Client: A histidine sits on one helix of my target, the N-terminal SAM-like domain of a Thiothrix phage integrase, and my nanobody is modelled against that helix.

The target sequence is: MNIKSLLERSVPGAKSTLNAHLKRATQLAQAIHAHYPCKTPYQWQAKHLRWYLETQTSSLANATRYDYWRTCRAVADALGKWPDWEPHLRGDWNHHPTRGLGGRPPKLTNRQKKH

The starting nanobody, numbered sequentially, is: QVQLVESGGGLVQAGGSLRLSCAASGRTRDLFAMGWFRQAQGKEREFVATILYILELTYYTNSVKGRFTISRDDATNTVYLQMNSLKPEDTAIYYCAAVPFINYDELYSPSGYDYWGQGTQVTVSS

Predicted complex (target, then binder):
Amino acid sequence: MNIKSLLERSVPGAKSTLNAHLKRATQLAQAIHAHYPCKTPYQWQAKHLRWYLETQTSSLANATRYDYWRTCRAVADALGKWPDWEPHLRGDWNHHPTRGLGGRPPKLTNRQKKH
Amino acid sequence: QVQLVESGGGLVQAGGSLRLSCAASGRTRDLFAMGWFRQAQGKEREFVATILYILELTYYTNSVKGRFTISRDDATNTVYLQMNSLKPEDTAIYYCAAVPFINYDELYSPSGYDYWGQGTQVTVSS
Repeated sequence: MNIKSLLERSVPGAKSTLNAHLKRATQLAQAIHAHYPCKTPYQWQAKHLRWYLETQTSSLANATRYDYWRTCRAVADALGKWPDWEPHLRGDWNHHPTRGLGGRPPKLTNRQKKH
Repeated sequence: QVQLVESGGGLVQAGGSLRLSCAASGRTRDLFAMGWFRQAQGKEREFVATILYILELTYYTNSVKGRFTISRDDATNTVYLQMNSLKPEDTAIYYCAAVPFINYDELYSPSGYDYWGQGTQVTVSS
């Protein structure tokens, strides 16, 4: 069973969401294949995905790093490994993205200031 | 350095079948994707099918889905295109293509692939 079929079972819903995960999974798979002797995703360990997040996404925007972490979660779920791997995949990348490009800072209230 | 050699082309009647082969030699360890493009006379080279090795993902242009099957033999570094239910509009030169690193947004584009074979003619008569 290939990774597309596994992801389809673990990420039901819109084709655009699945396609985005397949695109990012292709990028991380090529990087892992080039750096490690792994031939299939069944040979991956948490360290391979962590290596990718730490070293291959470090220059990317926070929102993009978060998207790669979401793809790593989808792959780990599809492999049945997420509970075991999740603690090893925490880092700077698994936070919700902050407000993006410039614009006026939000008008603050005492109750919900986030700035 | 990678060399690609296609074989299996020829003349076939509509409704018939052909199996194309593409043998890769040289530094094939690092290849991530191999696929097939075709060029009919007077037209641009167009995507037919590709296979991504590690993920075992296969992609097809819509007009060949259900009729063509791409597959790979790891032991011989050979990719096949099984073409069934052939139609006259499938007539073209078929090119094998390969690349060590594929940009996913370029899966369907000739520019996504670095290595190319010389092509094999497929002619489908009515």

Consultant: That histidine is target His33, which the binder's CDR1 and CDR2 reach. Every structure and outcome here is computed, not measured. We compare each candidate with the template, the best design so far.

Client: What about Leu52Glu in CDR2 with Asn103Arg in CDR3? The leucine grazes target Thr26, and the asparagine has no steady contact.

Consultant: The candidate ranks far worse. Neither new residue holds the target, the pose shifts, and binder Arg29 loses its hydrogen bond to target His33. Charge may be unwelcome beside this largely nonpolar patch.

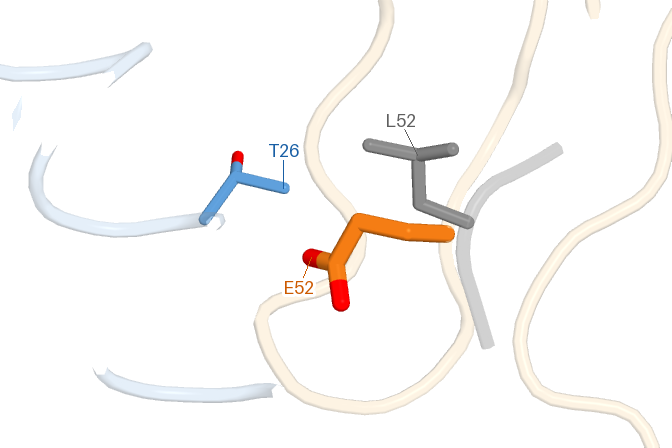
Leu52Glu near target Thr26, with old side chains gray, new ones orange and target residues blue. Throughout, dashed lines are the polar contacts of just the one model drawn; some don't hold up in repeat predictions, and the text doesn't count them.

Client: Consider Phe32Asp in CDR1 and Leu57Tyr in CDR2. Phe32 rests on target Thr26, Ala29 and Gln30, and Leu57 on target Ile3, Lys4 and Leu22.

Consultant: The modelled interface deteriorates sharply, leaving no reliable pose. Trading a packed ring for a charge is plausibly costly, though tyrosine's bulk could also contribute.

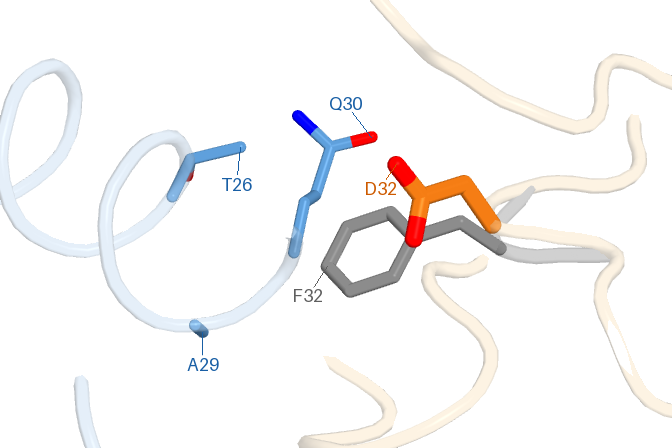
Phe32Asp, overlaid on the template's pose, with target Thr26, Ala29 and Gln30.

Client: And Met34Tyr in CDR1, where methionine makes no steady target contact?

Consultant: It ranks better and becomes the template. Tyrosine makes none either, but binder Phe32 exchanges target Thr26 for His33, Leu55 gains a backbone hydrogen bond with target Ile3, and Glu56 meets target Asn2. The effect seems indirect, perhaps through loop positioning.

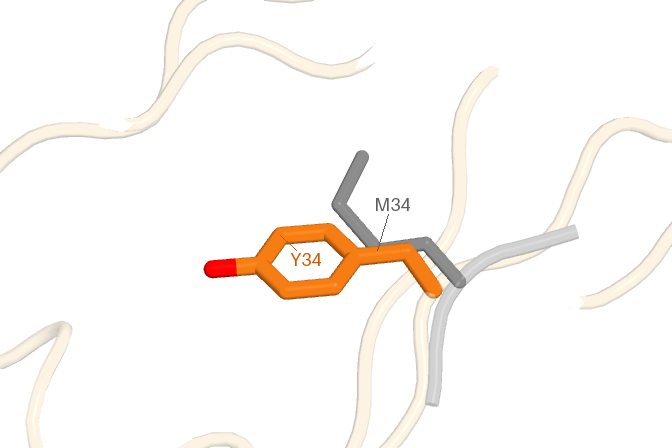
Met34Tyr, with no target residue close enough to draw.

Client: Take Leu57Pro with Phe101Leu, Ile102Ser and Asp105Ser in CDR3. Leu57 touches target Ile3 and Lys4, and Phe101 target Gln27 and Gln30. Ile102's backbone hydrogen-bonds to target Gln30, while Asp105 forms a salt bridge with target Lys23.

Consultant: This is a far poorer predicted binder, with no dependable placement. Smaller side chains, a lost charge and proline's backbone constraint could all contribute.

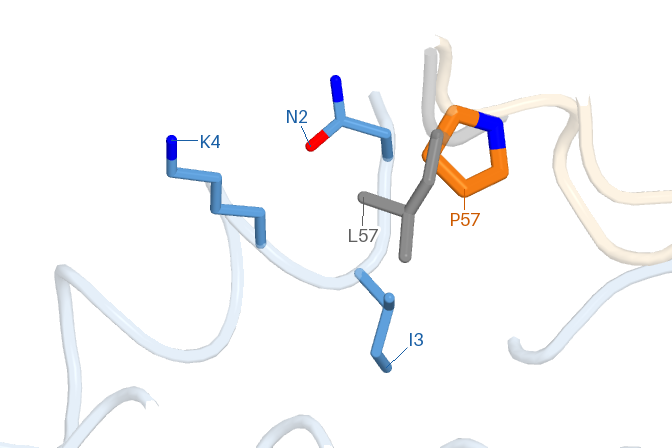
Leu57Pro, overlaid on the template's pose, with target Asn2, Ile3 and Lys4.

Client: How do Arg29Asn and Phe32Tyr fare in CDR1? Arg29 hydrogen-bonds to target His33 and the backbone of target Tyr36, and Phe32 lies against target Ala29, Gln30 and His33.

Consultant: The modelled interface improves, and both replacements enter the template. Asn29 has no steady contact, but Tyr32 packs against target Gln30 and His33 and hydrogen-bonds to that histidine's backbone. Binder Ile54 gains target Ala29 and Gln30, while Leu55 leaves target Ile3. A ring with a polar tip may suit this spot, though neither replacement is tested alone.

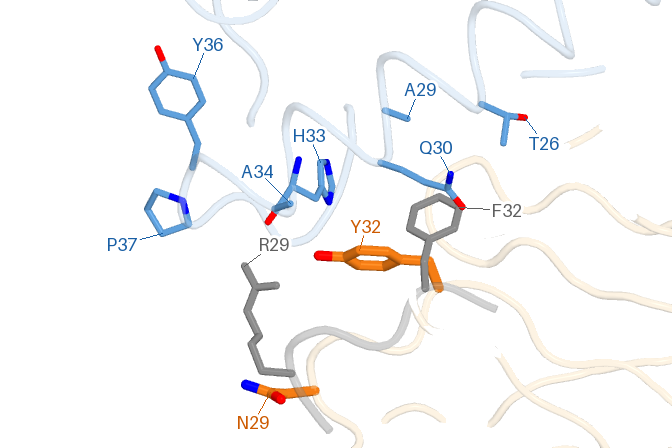
Phe32Tyr and Arg29Asn, with target residues including Gln30, His33 and Tyr36.

Client: Suppose we combine Leu52Gln, Leu55Phe and Tyr59Phe in CDR2 with Ile102Arg. Leu52 contacts target Thr26, Leu55 covers target Ala25, Ala29 and Pro41, Tyr59 brushes target Leu22, and Ile102 has its backbone bond to target Gln30.

Consultant: That ranks far worse, and no convincing pose emerges. Added polarity and bulk may disturb close packing, but the cause cannot be singled out.

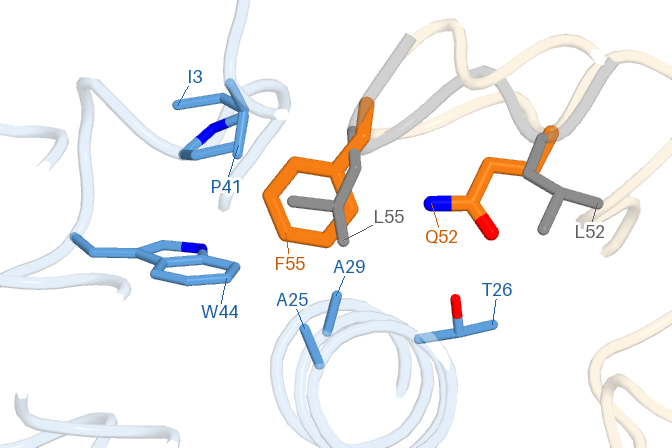
Leu55Phe and Leu52Gln, overlaid on the template's pose, with target residues including Thr26, Ala29 and Pro41.

Client: What of Tyr32Trp, Ile54Leu, Leu57Tyr and Ile102Val? Tyr32 and Ile54 both touch target Gln30 and His33, with Ile54 also reaching target Ala29 and Pro41. Leu57 meets target Lys4 and Leu22, and Ile102's backbone bonds to target Gln30.

Consultant: The result is a much poorer predicted binder whose position is uncertain. The larger rings may crowd the interface, although the subtler replacements could matter too.

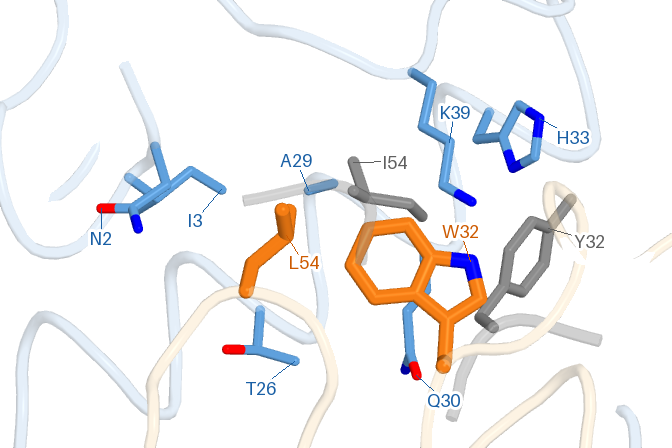
Tyr32Trp and Ile54Leu, with target residues including Ala29, Gln30 and His33.

Client: Now Ile54Leu, Leu55Ala, Leu57Met and Tyr104Pro. The CDR2 residues cover the target from Lys4 and Leu22 across to His33 and Pro41. In CDR3, Tyr104 hydrogen-bonds to target Asn19 and lies along target Leu22, Lys23 and Thr26.

Consultant: The modelled interface deteriorates greatly, with no trustworthy pose. Alanine and proline probably remove too much packing surface, and proline cannot supply tyrosine's hydrogen bond.

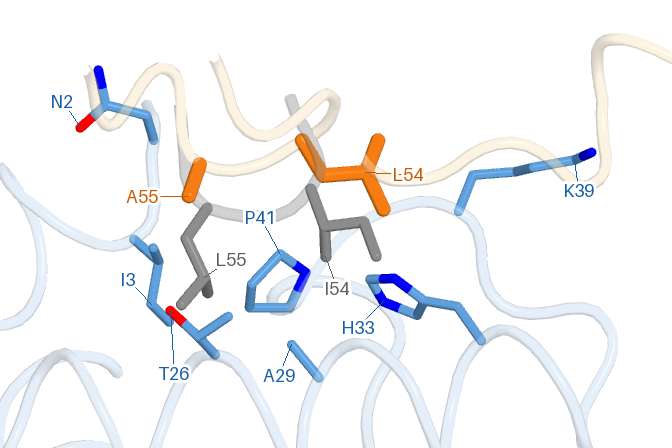
Ile54Leu and Leu55Ala, with target residues including Ala29, His33 and Pro41.

Client: And Tyr104Phe alone, removing the hydroxyl from the ring that bonds to target Asn19?

Consultant: It ranks far worse. Phenylalanine keeps target Lys23 and Thr26 but loses Asn19 and Leu22, and binder Leu55 slips off target Pro41. Since only the hydroxyl differs, its hydrogen bond likely holds the ring in place.

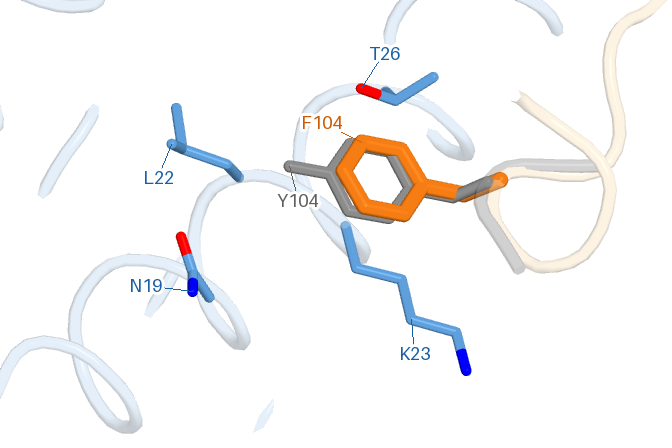
Tyr104Phe with target Asn19, Leu22, Lys23 and Thr26.

Client: What does Pro100Val do in CDR3? The proline has no steady target contact.

Consultant: The ranking is about the same, so the template stays. Valine only skims target Gln30, apparently too lightly to matter.

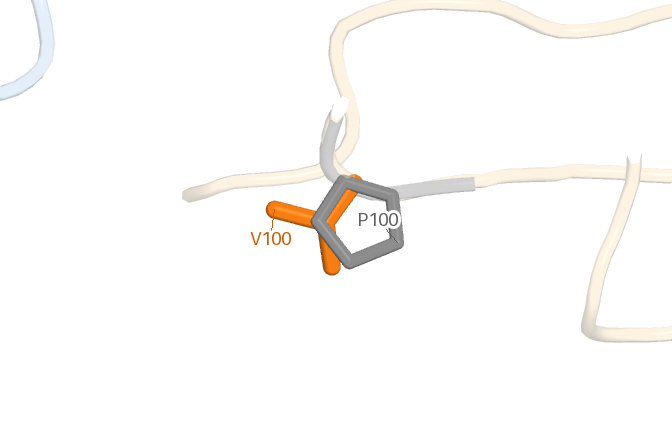
Pro100Val, with no target residue close enough to draw.

Client: How about Asp105Trp, at the salt bridge with target Lys23?

Consultant: It is a far poorer predicted binder and finds no reliable pose. Tryptophan cannot balance the lysine's positive charge, so losing that pairing is a likely cause, possibly compounded by bulk.

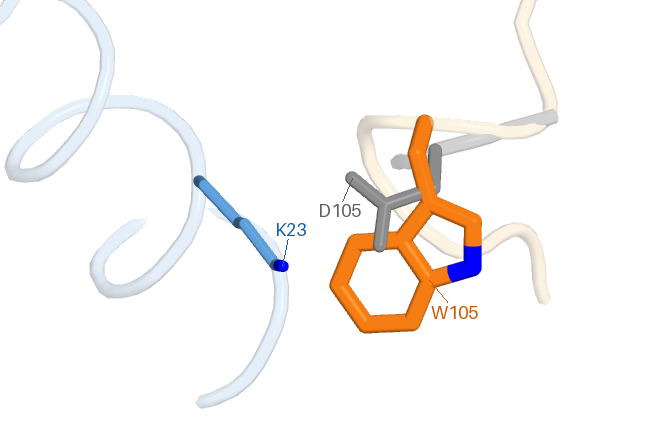
Asp105Trp, overlaid on the template's pose, with target Lys23.

Client: Consider Leu55Phe with Tyr59Met. Leu55 sits on target Ala25, Ala29 and Pro41, and Tyr59 grazes target Leu22.

Consultant: The modelled interface deteriorates markedly. Phe55 adds target Ile3 and Thr26, while Met59 has no steady contact. Binder Leu52 loses target Thr26, Ile54 loses target Gln30, and Tyr32 trades its bond to the backbone of target His33 for one to the side chain. The larger ring may displace its neighbors, though Tyr59Met could share responsibility.

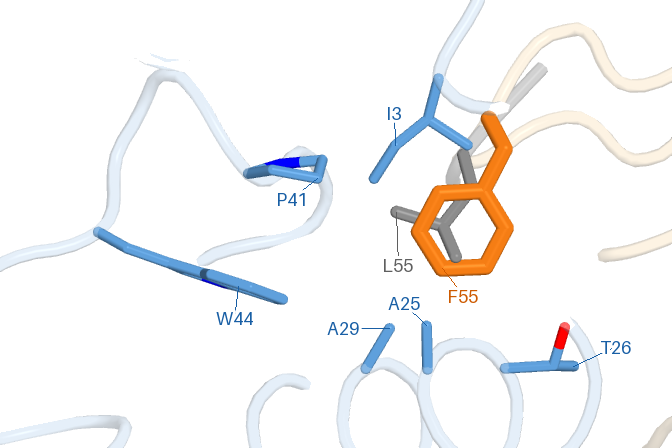
Leu55Phe with target residues including Ile3, Ala25, Thr26, Ala29 and Pro41.

Client: What about Tyr32His, Ile54Val, Pro100Val and Leu107Ile? Tyr32 contacts target Gln30 and His33, bonding to the latter's backbone, and Ile54 touches both plus target Ala29 and Pro41. The other two, in CDR3, have no steady contact.

Consultant: This is a better predicted binder, and all four enter the template. His32 keeps the packing and hydrogen-bonds to the side chain of target His33. Val54 retains target Ala29 and His33, Val100 skims target Gln30, and Ile107 stays clear. Binder Tyr53 now meets target His33 and Leu55 regains target Ile3, though Leu52 loses target Thr26. Smaller side chains may let the loops settle, but credit is unassigned, and Pro100Val alone changes little.

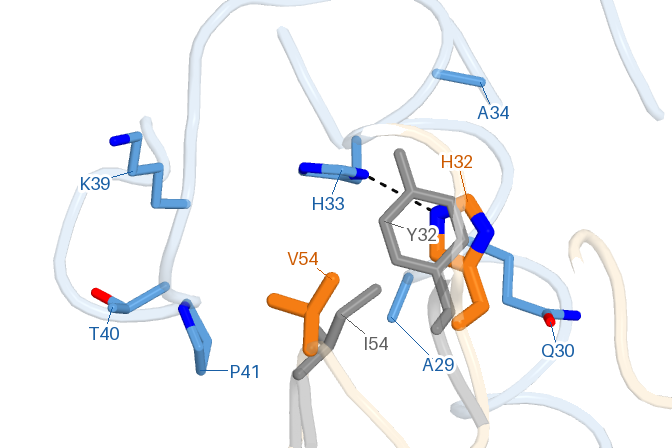
Ile54Val and Tyr32His, with target residues including Ala29, Gln30 and His33.

Client: Take Val54Trp and Tyr104Leu. Val54 rests on target Ala29 and His33, while Tyr104 bonds to target Asn19 and lies along Leu22, Lys23 and Thr26.

Consultant: The pair ranks much worse. Trp54 adds target Gln30, but binder Tyr53 loses target His33 and Leu57 loses target Lys4. Leu104 keeps the packing without the Asn19 bond. That fits the hydroxyl being important, although crowding by tryptophan may contribute.

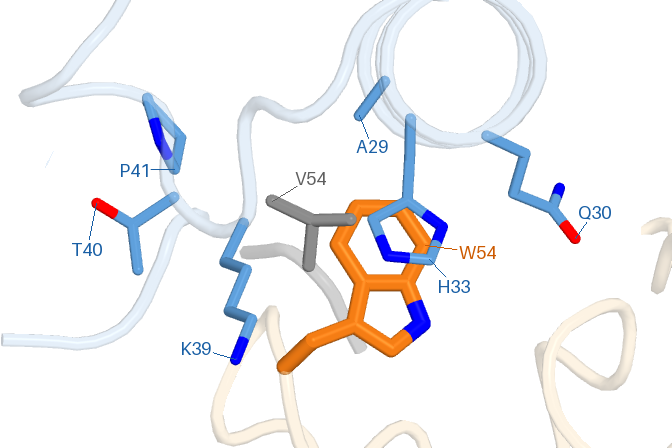
Val54Trp with target residues including Ala29, Gln30 and His33.

Client: And Leu52Phe, Leu55Ser, Tyr59His and Asp105Thr? Leu52 brushes target Thr26, and Tyr59 target Lys4 and Leu22. Leu55 covers target Ile3, Ala25, Ala29 and Pro41, and Asp105 pairs with target Lys23.

Consultant: The modelled interface deteriorates severely, with no credible pose. Losing both a nonpolar contact patch and the salt bridge is a plausible explanation.

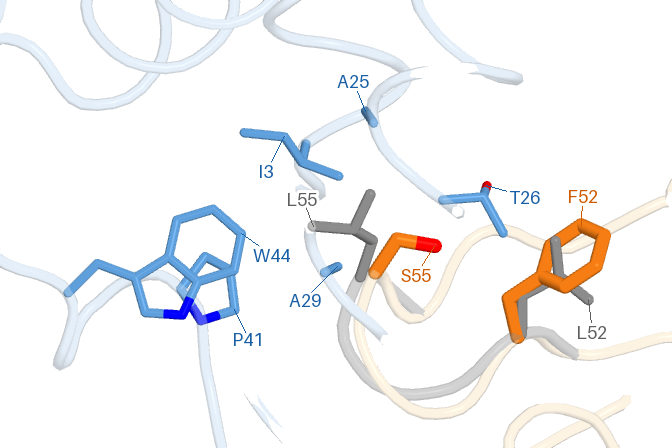
Leu55Ser and Leu52Phe, overlaid on the template's pose, with target residues including Ile3, Thr26, Ala29 and Pro41.

Client: Which design comes out best overall?

Consultant: The template carrying Arg29Asn, Phe32His, Met34Tyr, Ile54Val, Pro100Val and Leu107Ile ranks far better than the start, with a confidently predicted interface.

Its sequence is: QVQLVESGGGLVQAGGSLRLSCAASGRTNDLHAYGWFRQAQGKEREFVATILYVLELTYYTNSVKGRFTISRDDATNTVYLQMNSLKPEDTAIYYCAAVVFINYDEIYSPSGYDYWGQGTQVTVSS

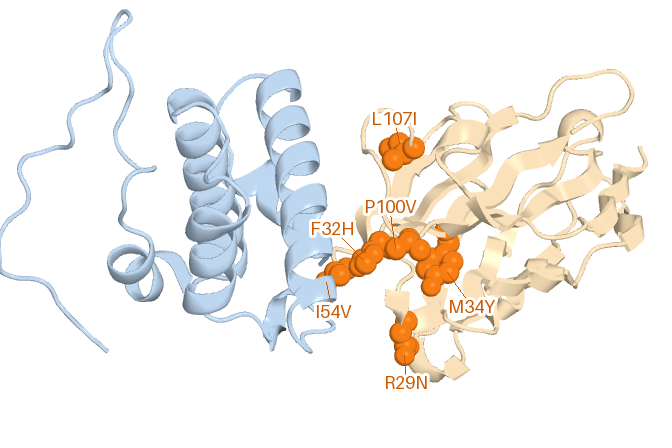
The final complex, with the target pale blue, the binder pale orange and side chains differing from the start as orange spheres.

Client: So what does this target want?

Consultant: The predictions favor binder Tyr104, whose hydroxyl reaches target Asn19, and a negative charge at 105 facing target Lys23. Single replacements support those two most clearly.

Around target His33, they favor a ring that can hydrogen-bond at binder position 32, alongside Tyr53 and a compact branched residue at 54. Leucines at binder 55 and 57 suit the nonpolar surface around target Ile3, Leu22, Ala25, Ala29 and Pro41. Binder Phe101 and the Ile102 backbone hold target Gln30, framework Asp74 pairs with target Lys39, and Tyr34 appears to help indirectly.

Avoid removing the hydroxyl at binder 104 or the charge at 105. On weaker evidence from combined replacements, the predictions also disfavor large rings at 54, 55 and 57, very small residues at 55, and negative charge at 32 or 52.